A leucine set among charged neighbours is the landmark of this site: a greasy foothold with basic residues on one side and acidic ones on the other. It belongs to the protein component of bacterial ribonuclease P, which helps an RNA enzyme trim precursor transfer RNAs. The binder is a nanobody, a single antibody domain that reaches its target mainly through three loops, CDR1, CDR2 and CDR3.

Target, ribonuclease P protein component from Pseudomonadota: MAVRVRRLMVRSDFLKVKLGRRASTQSFVVQYLDVEAEDGLAVGFTASTKGVGNAVARNRARRRLKAVFDEVCRLNPDAAGQGKWLVLVAKAPILEIDYKYLVKDMRKALTEAGITC

Starting nanobody: QVQLQESGGGLVQAGGSLRLSCAASGTIYIITVMGWYRQAPGKERELVASIDSGGTPDYADSVKGRFTISRDNAKNTVYLQMNSLKPEDTAVYYCAVVAEPRGRKYSLYLYWGQGTQVTVSS

Structure prediction before any mutation:
């Protein structure tokens, strides 16, 4: 059975992934851990006040990260079977960067993290 | 349940070396990543180094080139070789482990050691 991409929602899960590896771009960071393949792919999205700004800015940052991750990876039927936990951490430039460059950066960062999309 | 036993801390002169170790024991589990955090007085805990199950390390910028992390999977033990120590490295060092219990999907647990003091005198 294919495993759907899960959403990481709680701070304790983000803390676990923080101990893992990271791939950085100009507008976000991908933190990642390898897990057993049967657990599949899980992804969380986060933005901090210090890194991004107020609640409106943080919500926008998370929405942009989710949208580009969905386009690049989540909607590929083969993505969910990969044993990875990811946390995407927004940086302030994500609020202004053109979406087409965000897509390019996401493809490169996920490839560096060893994720096939 | 996983228990962590740290050792190897102590007092050392600036420029010296110490080797920390942390052995993980307990319930049957898969250790996904092991690493070291440190906390100096009055400061937030910070990640120093981590190493995944395949042996790939990652380091904080402040310790790159001076510290080396390694692990012995047969002993479930992680090591931190700390060379060229500076007074700024003075902190309590905490072993951290992310583990996946066998037979339980979607469950990762984070375990902490009790800490070992490293003091670097000038």
């Amino acid at each position: 059975m294919a495993v759907r991409v899960r959403r990481l929602m709680v701070r304790s899960d983000f803390l676990k992934v923080k101990l893992g590896r990271r791939a950085s771009t100009q507008s976000f960071v991908v933190q990642y851990l390898d897990v057993e393949a049967e657990d599949g792919l899980a992804v969380g999205f986060t933005a901090s006040t210090k890194g991004v700004g107020n609640a409106v800015a943080r919500n926008r940052a998370r929405r942009r990260l989710k949208a580009v991750f969905d386009e690049v990876c989540r909607l590929n039927p083969d993505a969910a079977g990969q044993g990875k936990w990811l946390v995407l951490v927004a940086k302030a430039p994500i609020l202004e960067i053109d979406y087409k460059y965000l897509v390019k950066d996401m493809r490169k960062a996920l490839t560096e993290a060893g994720i096939t999309c | 349940q996983v228990q962590l036993q740290e050792s190897g801390g102590g007092l050392v002169q600036a420029g010296g070396s110490l080797r920390l170790s942390c052995a993980a024991s307990g319930t049957i589990y898969i250790i996904t990543v092991m690493g070291w955090y440190r906390q100096a007085p009055g400061k937030e805990r910070e990640l120093v180094a981590s190493i995944d199950s395949g042996g790939t390390p990652d380091y904080a910028d402040s310790v790159k080139g001076r510290f080396t992390i390694s692990r012995d999977n047969a002993k479930n033990t992680v090591y931190l070789q700390m060379n060229s120590l500076k007074p700024e490295d003075t902190a309590v060092y905490y072993c951290a482990v992310v583990a996946e219990p066998r037979g339980r999907k979607y469950s990762l647990y984070l375990y902490w050691g009790q800490g070992t003091q490293v003091t670097v005198s000038s």

Numbers run sequentially along each chain, so they are not standard antibody numbers. The leucine is target Leu19. Around it lie basic Lys16, Lys18, Arg21 and Arg22; further along come nonpolar Leu33, Val35 and Trp85, and acidic Asp34, Glu36, Glu38 and Asp39.

The complexes are computer models and the binding effects are predictions drawn from them; nothing here is measured. Each round tests one or two substitutions on the incumbent, the best design so far.

## Round 1: L108E

Binder Leu108 sits in CDR3. What happens when this nonpolar side chain becomes a negatively charged glutamate?

Result: L108E is predicted to impair binding severely, and the incumbent stays. Leu108 rests against target Val35 and Trp85, while its backbone hydrogen-bonds to Lys16. With Glu108, the model finds no placement it can trust. A likely reason is that a charged group is a poor partner for a nonpolar surface.

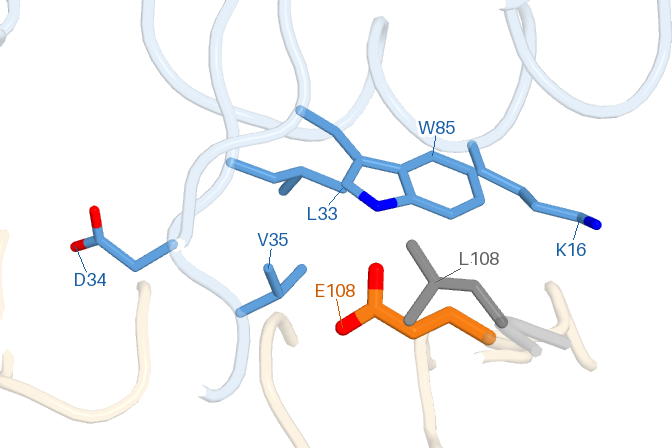
Close-up of L108E laid onto the earlier pose, with the old side chain gray, the new one orange and target residues Lys16, Leu33, Asp34, Val35 and Trp85 blue. Dashes in these pictures mark polar contacts in a single prediction; the text counts only contacts that most of the models share.

## Round 2: K105L with Y106E

Two CDR3 neighbours change together: Lys105 to leucine and Tyr106 to glutamate. Can the loop do without a base and an aromatic ring?

Result: predicted affinity is far lower, so neither substitution is kept. In the incumbent, Lys105 lies against target Glu38, and Tyr106 touches Arg6 and Asp39, with a backbone hydrogen bond to Asp39. The altered pair gives no dependable model of the complex. Placing a new negative charge near acidic residues may contribute, but the round cannot separate the two changes.

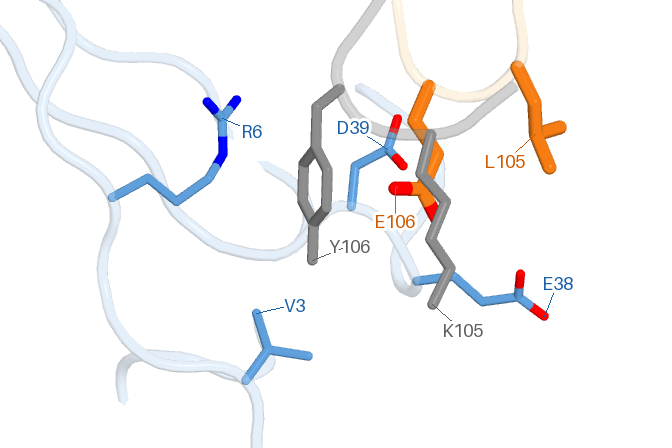
Close-up of K105L and Y106E laid onto the earlier pose, with target residues Val3, Arg6, Glu38 and Asp39.

## Round 3: Y109F

Tyr109, also in CDR3, loses only its hydroxyl group on becoming phenylalanine. Is so small a substitution noticed?

Result: it is predicted to impair binding by a large margin, and the incumbent is unchanged. Tyr109 makes only slight contact with target Lys16, and the phenylalanine version yields no reliable pose. The missing polar hydroxyl is the only chemical difference, yet the listed contacts do not explain so large an effect.

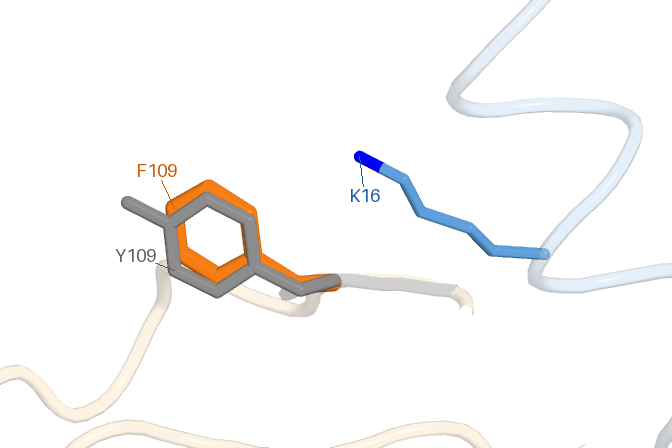
Close-up of Y109F laid onto the earlier pose, with target residue Lys16.

## Round 4: I30A

Ile30 lies in CDR1. Does trimming it to alanine cost anything?

Result: predicted affinity is about the same, and the incumbent carries on without the substitution. Ile30 leans on target Glu36; Ala30 has no lasting contact, and the backbone hydrogen bond from Tyr106 to Asp39 also disappears. Perhaps a nonpolar side chain gains little beside an acidic one, so its removal costs little.

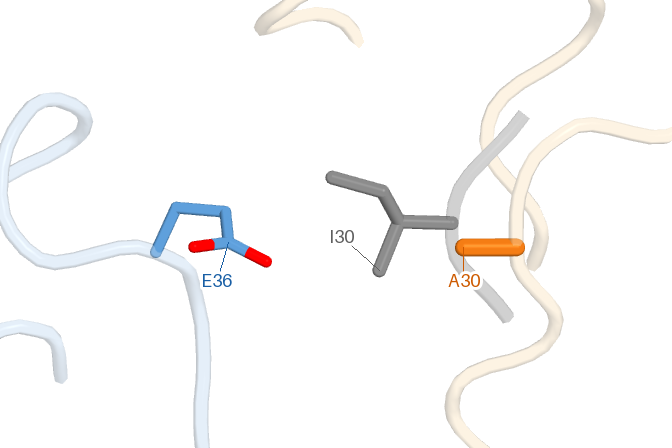
Close-up of I30A, with target residue Glu36.

## Round 5: S50W with E100R

In CDR2, small Ser50 becomes bulky tryptophan; in CDR3, acidic Glu100 becomes basic arginine. Do added size and reversed charge help?

Result: together they are predicted to impair binding strongly, and both are dropped. Ser50 touches target Leu19 and hydrogen-bonds to its backbone. Glu100 lies against Glu36 and hydrogen-bonds to its backbone, despite having like charges nearby in Glu36 and Asp39. The double variant has no credible pose. Tryptophan may be too large for serine's place, though the effect of Arg100 remains unseparated.

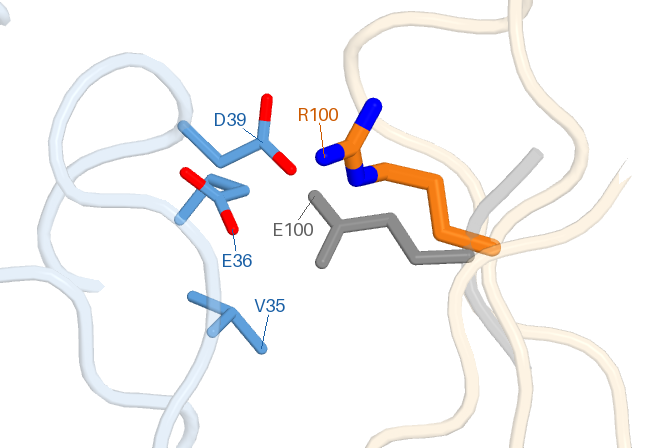
Close-up of E100R laid onto the earlier pose, with target residues Val35, Glu36 and Asp39.

## Round 6: V97F

Val97 is a CDR3 residue. Would a larger, aromatic phenylalanine give the loop more grip?

Result: there is no real change in predicted affinity, so the incumbent keeps Val97. Neither side chain has a lasting contact with the target. Elsewhere, Tyr106 gains contact with Glu38 but leaves Arg6, and Glu100 loses both its contact with Glu36 and its hydrogen bond to that residue's backbone. The added bulk probably matters little because it does not meet the target.

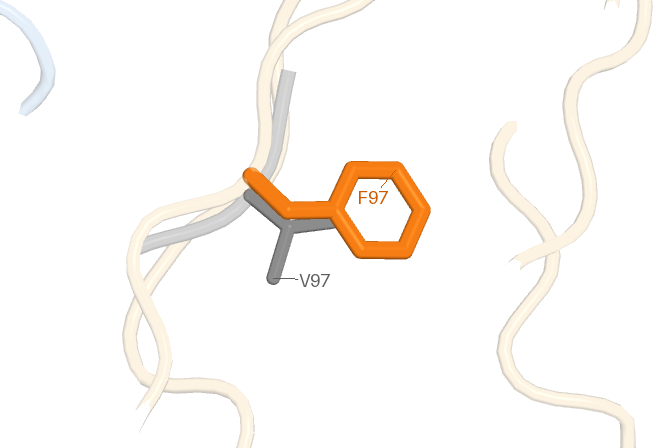
Close-up of V97F; no target residue is close enough to be drawn.

## Round 7: K105P

Lys105 returns, this time alone, with proline replacing its long basic side chain. Can the CDR3 loop accept that?

Result: predicted affinity is much lower, and Lys105 stays. The lysine's contact with target Glu38 gives way to a complex the model cannot place with confidence. Losing a positive charge beside an acidic residue is one plausible reason, and it would also fit the leucine tried earlier.

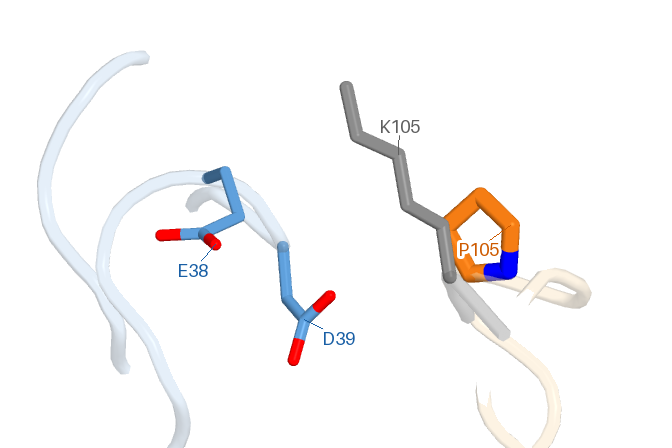
Close-up of K105P, with target residues Glu38 and Asp39.

## Round 8: D58M

Asp58 is in CDR2, on the side facing the target's basic residues. What if methionine, with no charge, takes its place?

Result: D58M is predicted to improve binding, and it joins the incumbent. Asp58 forms a salt bridge with target Arg22; Met58 keeps touching Arg22 without one. The contacts alone do not show why this is better, but they suggest that a charge pair is not essential here.

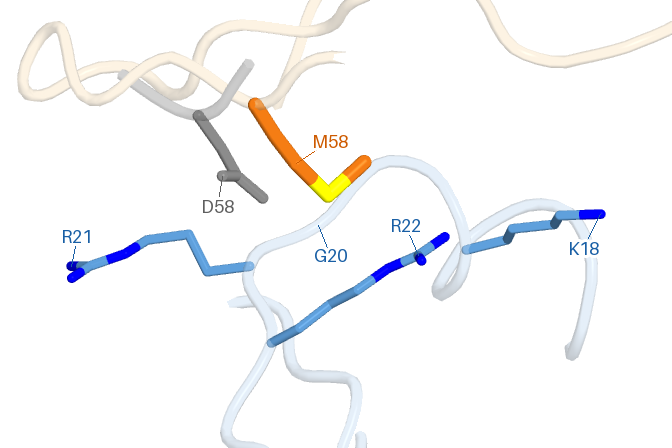
Close-up of D58M, with target residues Lys18, Gly20, Arg21 and Arg22.

## Round 9: T56D

Thr56, another CDR2 residue, becomes aspartate. Will a negative charge pay off near the target's arginines?

Result: predicted affinity is lower, and the substitution is not carried forward. Thr56 already touches target Arg21, and Asp56 adds a salt bridge to that contact. Meanwhile, Lys105 loses its contact with Glu38. That distant loss may offset the new charge pair, though the contacts do not prove it.

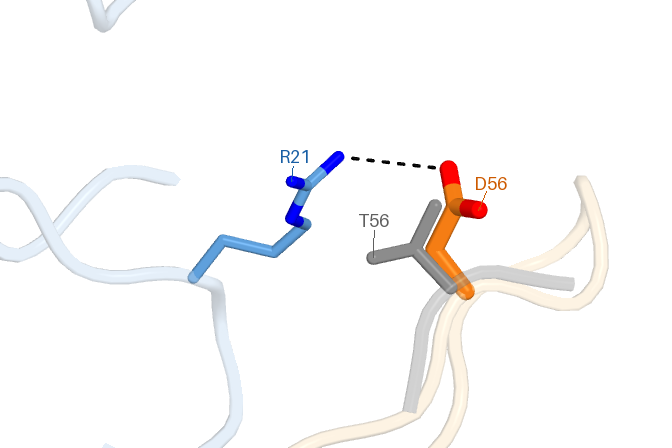
Close-up of T56D, with target residue Arg21.

## Round 10: S50W with L108Q

Ser50 again becomes tryptophan, now alongside glutamine in place of Leu108. Is an uncharged polar side chain easier to accept at 108?

Result: the pair is predicted to impair binding drastically, leaving the incumbent as it was. At stake are Ser50's contact and hydrogen bond with Leu19, and Leu108's contacts with Val35 and Trp85. No trustworthy arrangement emerges for the variant. Polarity at 108 may again suit the nonpolar surface badly, but Trp50 could equally be responsible.

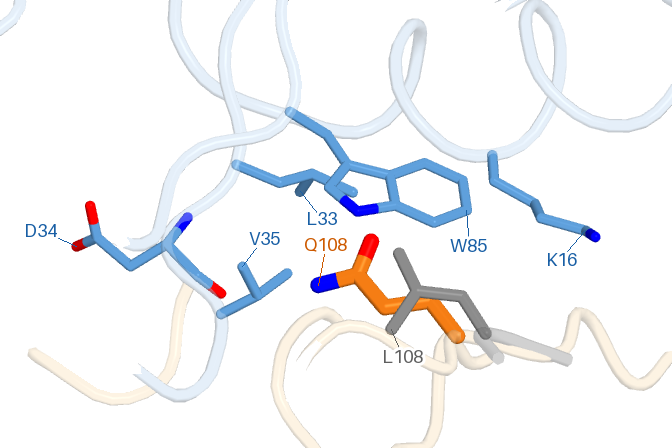
Close-up of L108Q laid onto the earlier pose, with target residues Lys16, Leu33, Asp34, Val35 and Trp85.

## Round 11: A96L with Y106K

Two CDR3 residues change: small Ala96 grows to leucine, and aromatic Tyr106 becomes basic lysine. Could lysine suit the acidic side of the site?

Result: predicted affinity falls a long way, and both substitutions are set aside. Ala96 touches Leu19, while Tyr106 meets Arg6 and Asp39. The modelling cannot settle the new complex. Extra bulk at 96 may be hard to fit, but nothing here isolates it from the loss of the tyrosine ring.

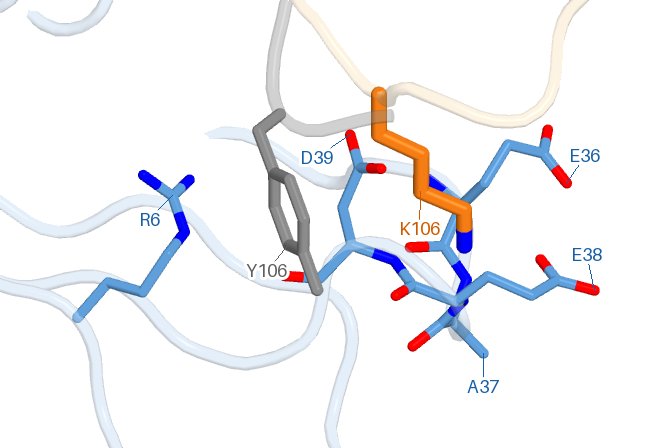
Close-up of Y106K laid onto the earlier pose, with target residues Arg6, Glu36, Ala37, Glu38 and Asp39.

## Round 12: T32N with E100Y

Thr32 in CDR1 becomes asparagine, and Glu100 in CDR3 becomes tyrosine. What do an amide and an uncharged aromatic ring bring?

Result: together they are predicted to improve binding, and both enter the incumbent. Asn32 keeps Thr32's contact with Leu33 and adds a hydrogen bond to the backbone of Asp34. Tyr100 touches and hydrogen-bonds to Glu36. Contacts from Ile30 to Glu36 and from Leu47 to Leu19 are lost. Removing a negative charge near Glu36 and Asp39 probably helps, though the pair's credit cannot be divided.

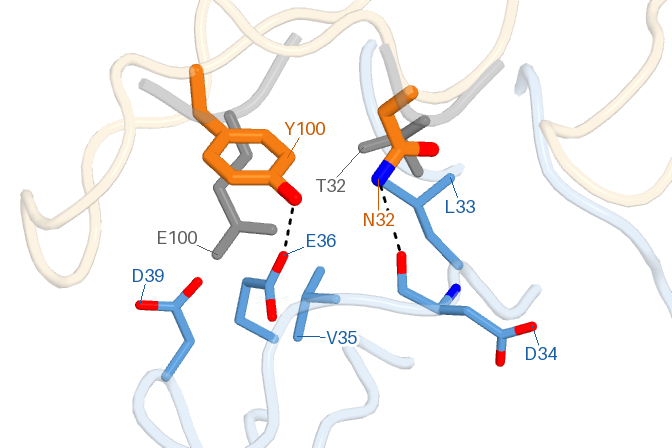
Close-up of T32N and E100Y, with target residues Leu33, Asp34, Val35, Glu36 and Asp39.

## Round 13: I30R

Position 30 in CDR1 returns, with arginine now replacing isoleucine. Does a long basic side chain have something to reach?

Result: predicted affinity is higher, and Arg30 is carried forward. Ile30 had only a marginal contact with target Glu36, whereas Arg30 forms a salt bridge with it. Tyr37 and Leu47 also gain contacts, while Tyr106 loses its links to Arg6 and Asp39. Opposite charges meeting at Glu36 are the likely reason.

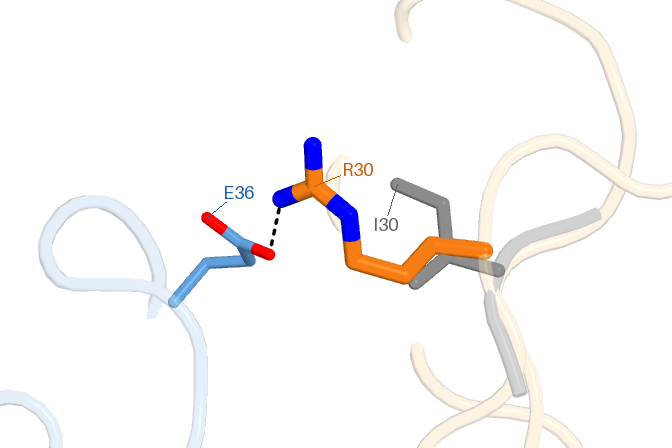
Close-up of I30R, with target residue Glu36.

## Round 14: T56K

Thr56 in CDR2 is tested with lysine, the opposite charge to the earlier aspartate. Will it be repelled by the basic surroundings?

Result: predicted affinity is essentially level, so the incumbent retains Thr56. Both side chains touch target Arg21, although Lys56 brings a like charge close to it. The continued contact may compensate for any repulsion.

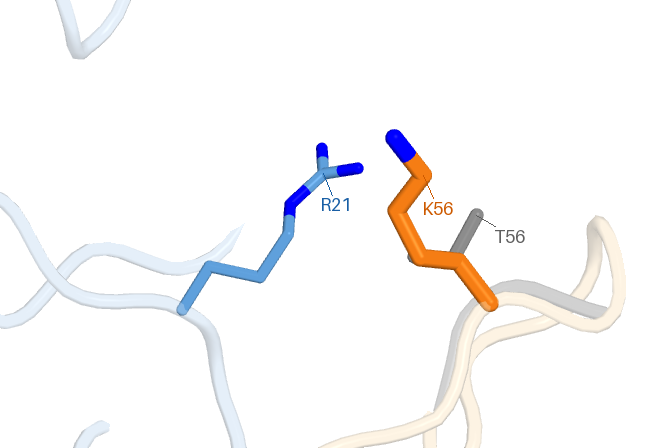
Close-up of T56K, with target residue Arg21.

## Round 15: M58E

Met58 in CDR2 becomes glutamate, restoring an acid at this position. Does the charge now earn its place?

Result: no meaningful difference in predicted affinity appears, and Met58 remains. Methionine only grazes Lys18, Gly20 and Arg22. Glu58 touches Arg21, hydrogen-bonds to the backbone of Arg22 and forms a salt bridge with Arg22, yet Tyr37 loses its hydrogen bond to the backbone of Leu15. That loss may cancel the gain in charge pairing.

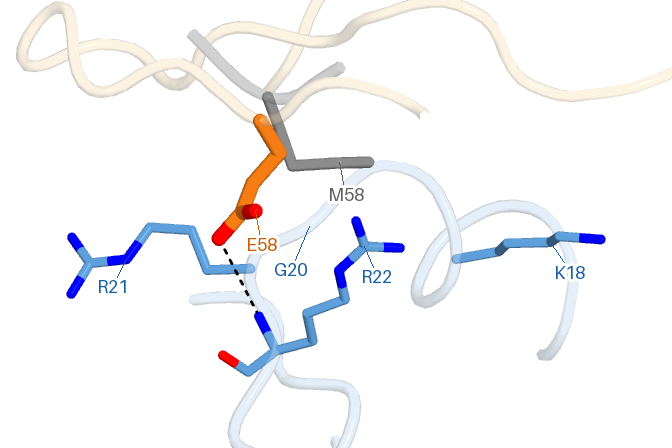
Close-up of M58E, with target residues Lys18, Gly20, Arg21 and Arg22.

## Round 16: N32D with Y100E

Asn32 in CDR1 becomes aspartate, and Tyr100 in CDR3 becomes glutamate. How do two added negative charges fare?

Result: the pair is predicted to impair binding severely, and the incumbent is untouched. Asn32 contacts Leu33 and the backbone of Asp34; Tyr100 contacts Glu36 and Asp39 and hydrogen-bonds to both. The variant leaves no pose worth trusting. Repulsion from the target's acids is a reasonable inference, but Glu100 was present in earlier incumbents, and the pair is not separated.

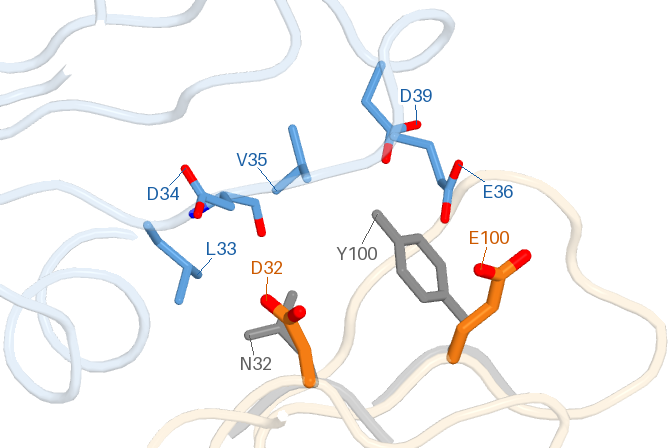
Close-up of N32D and Y100E, with target residues Leu33, Asp34, Val35, Glu36 and Asp39.

## Round 17: T56D with Y100H

Aspartate returns at CDR2 position 56, accompanied by histidine in place of Tyr100 in CDR3. Can a smaller aromatic ring stand in for tyrosine?

Result: predicted affinity is lower, and neither substitution is adopted. Asp56 again gains a salt bridge with Arg21. His100 keeps contact with Glu36 and a hydrogen bond to Asp39, but loses the hydrogen bond to Glu36's backbone. T56D also did poorly alone, so it may explain this result; histidine's share is unknown.

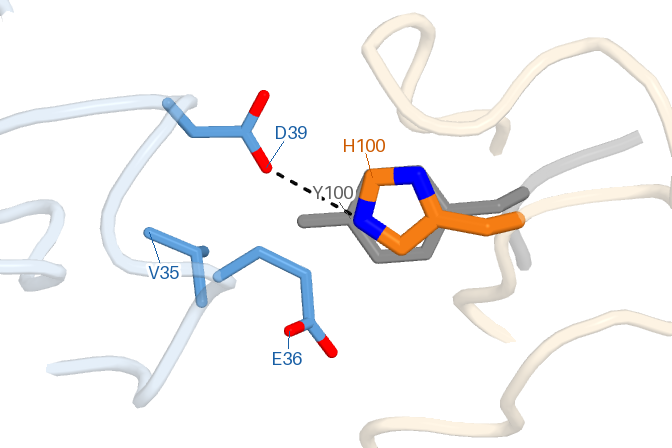
Close-up of Y100H, with target residues Val35, Glu36 and Asp39.

## What this target wants from a binder

The overall best is the incumbent from Round 13, carrying I30R, T32N, D58M and E100Y. Its predicted affinity is far higher than the start's.

Final nanobody: QVQLQESGGGLVQAGGSLRLSCAASGTIYRINVMGWYRQAPGKERELVASIDSGGTPMYADSVKGRFTISRDNAKNTVYLQMNSLKPEDTAVYYCAVVAYPRGRKYSLYLYWGQGTQVTVSS

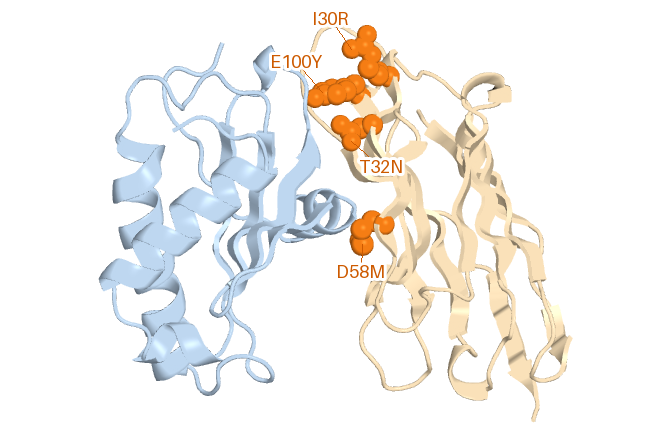
The whole final complex, with the target pale blue, the binder pale orange and the side chains that differ from the start shown as orange spheres.

The predictions favor matching each patch of the target separately. Around Leu19, the final model uses Val33, Tyr37, Leu47 and Ser50. Keeping Ser50 small and polar looks prudent, although tryptophan there was tested only in pairs.

Near Val35 and Trp85, the predictions favor a nonpolar side chain at 108. Glutamate fails alone, and glutamine fails alongside another substitution.

Toward the acidic residues, they favor arginine at 30, which can pair with Glu36. Asparagine at 32 and tyrosine at 100 do well together, offering hydrogen bonds without negative charge, though their separate shares are unknown. Adding acids here is best avoided. Lys105 and Tyr109 also appear worth keeping: proline at 105 and phenylalanine at 109 each fare badly alone. Tyr106 is less certain, because its replacements were always paired.

Beside Arg21 and Arg22, a new salt bridge is no guarantee of gain. Threonine at 56 does better than aspartate and about as well as lysine; methionine at 58 does better than aspartate and about as well as glutamate. The wider lesson is to judge a substitution by the whole predicted interface, not by one attractive new contact.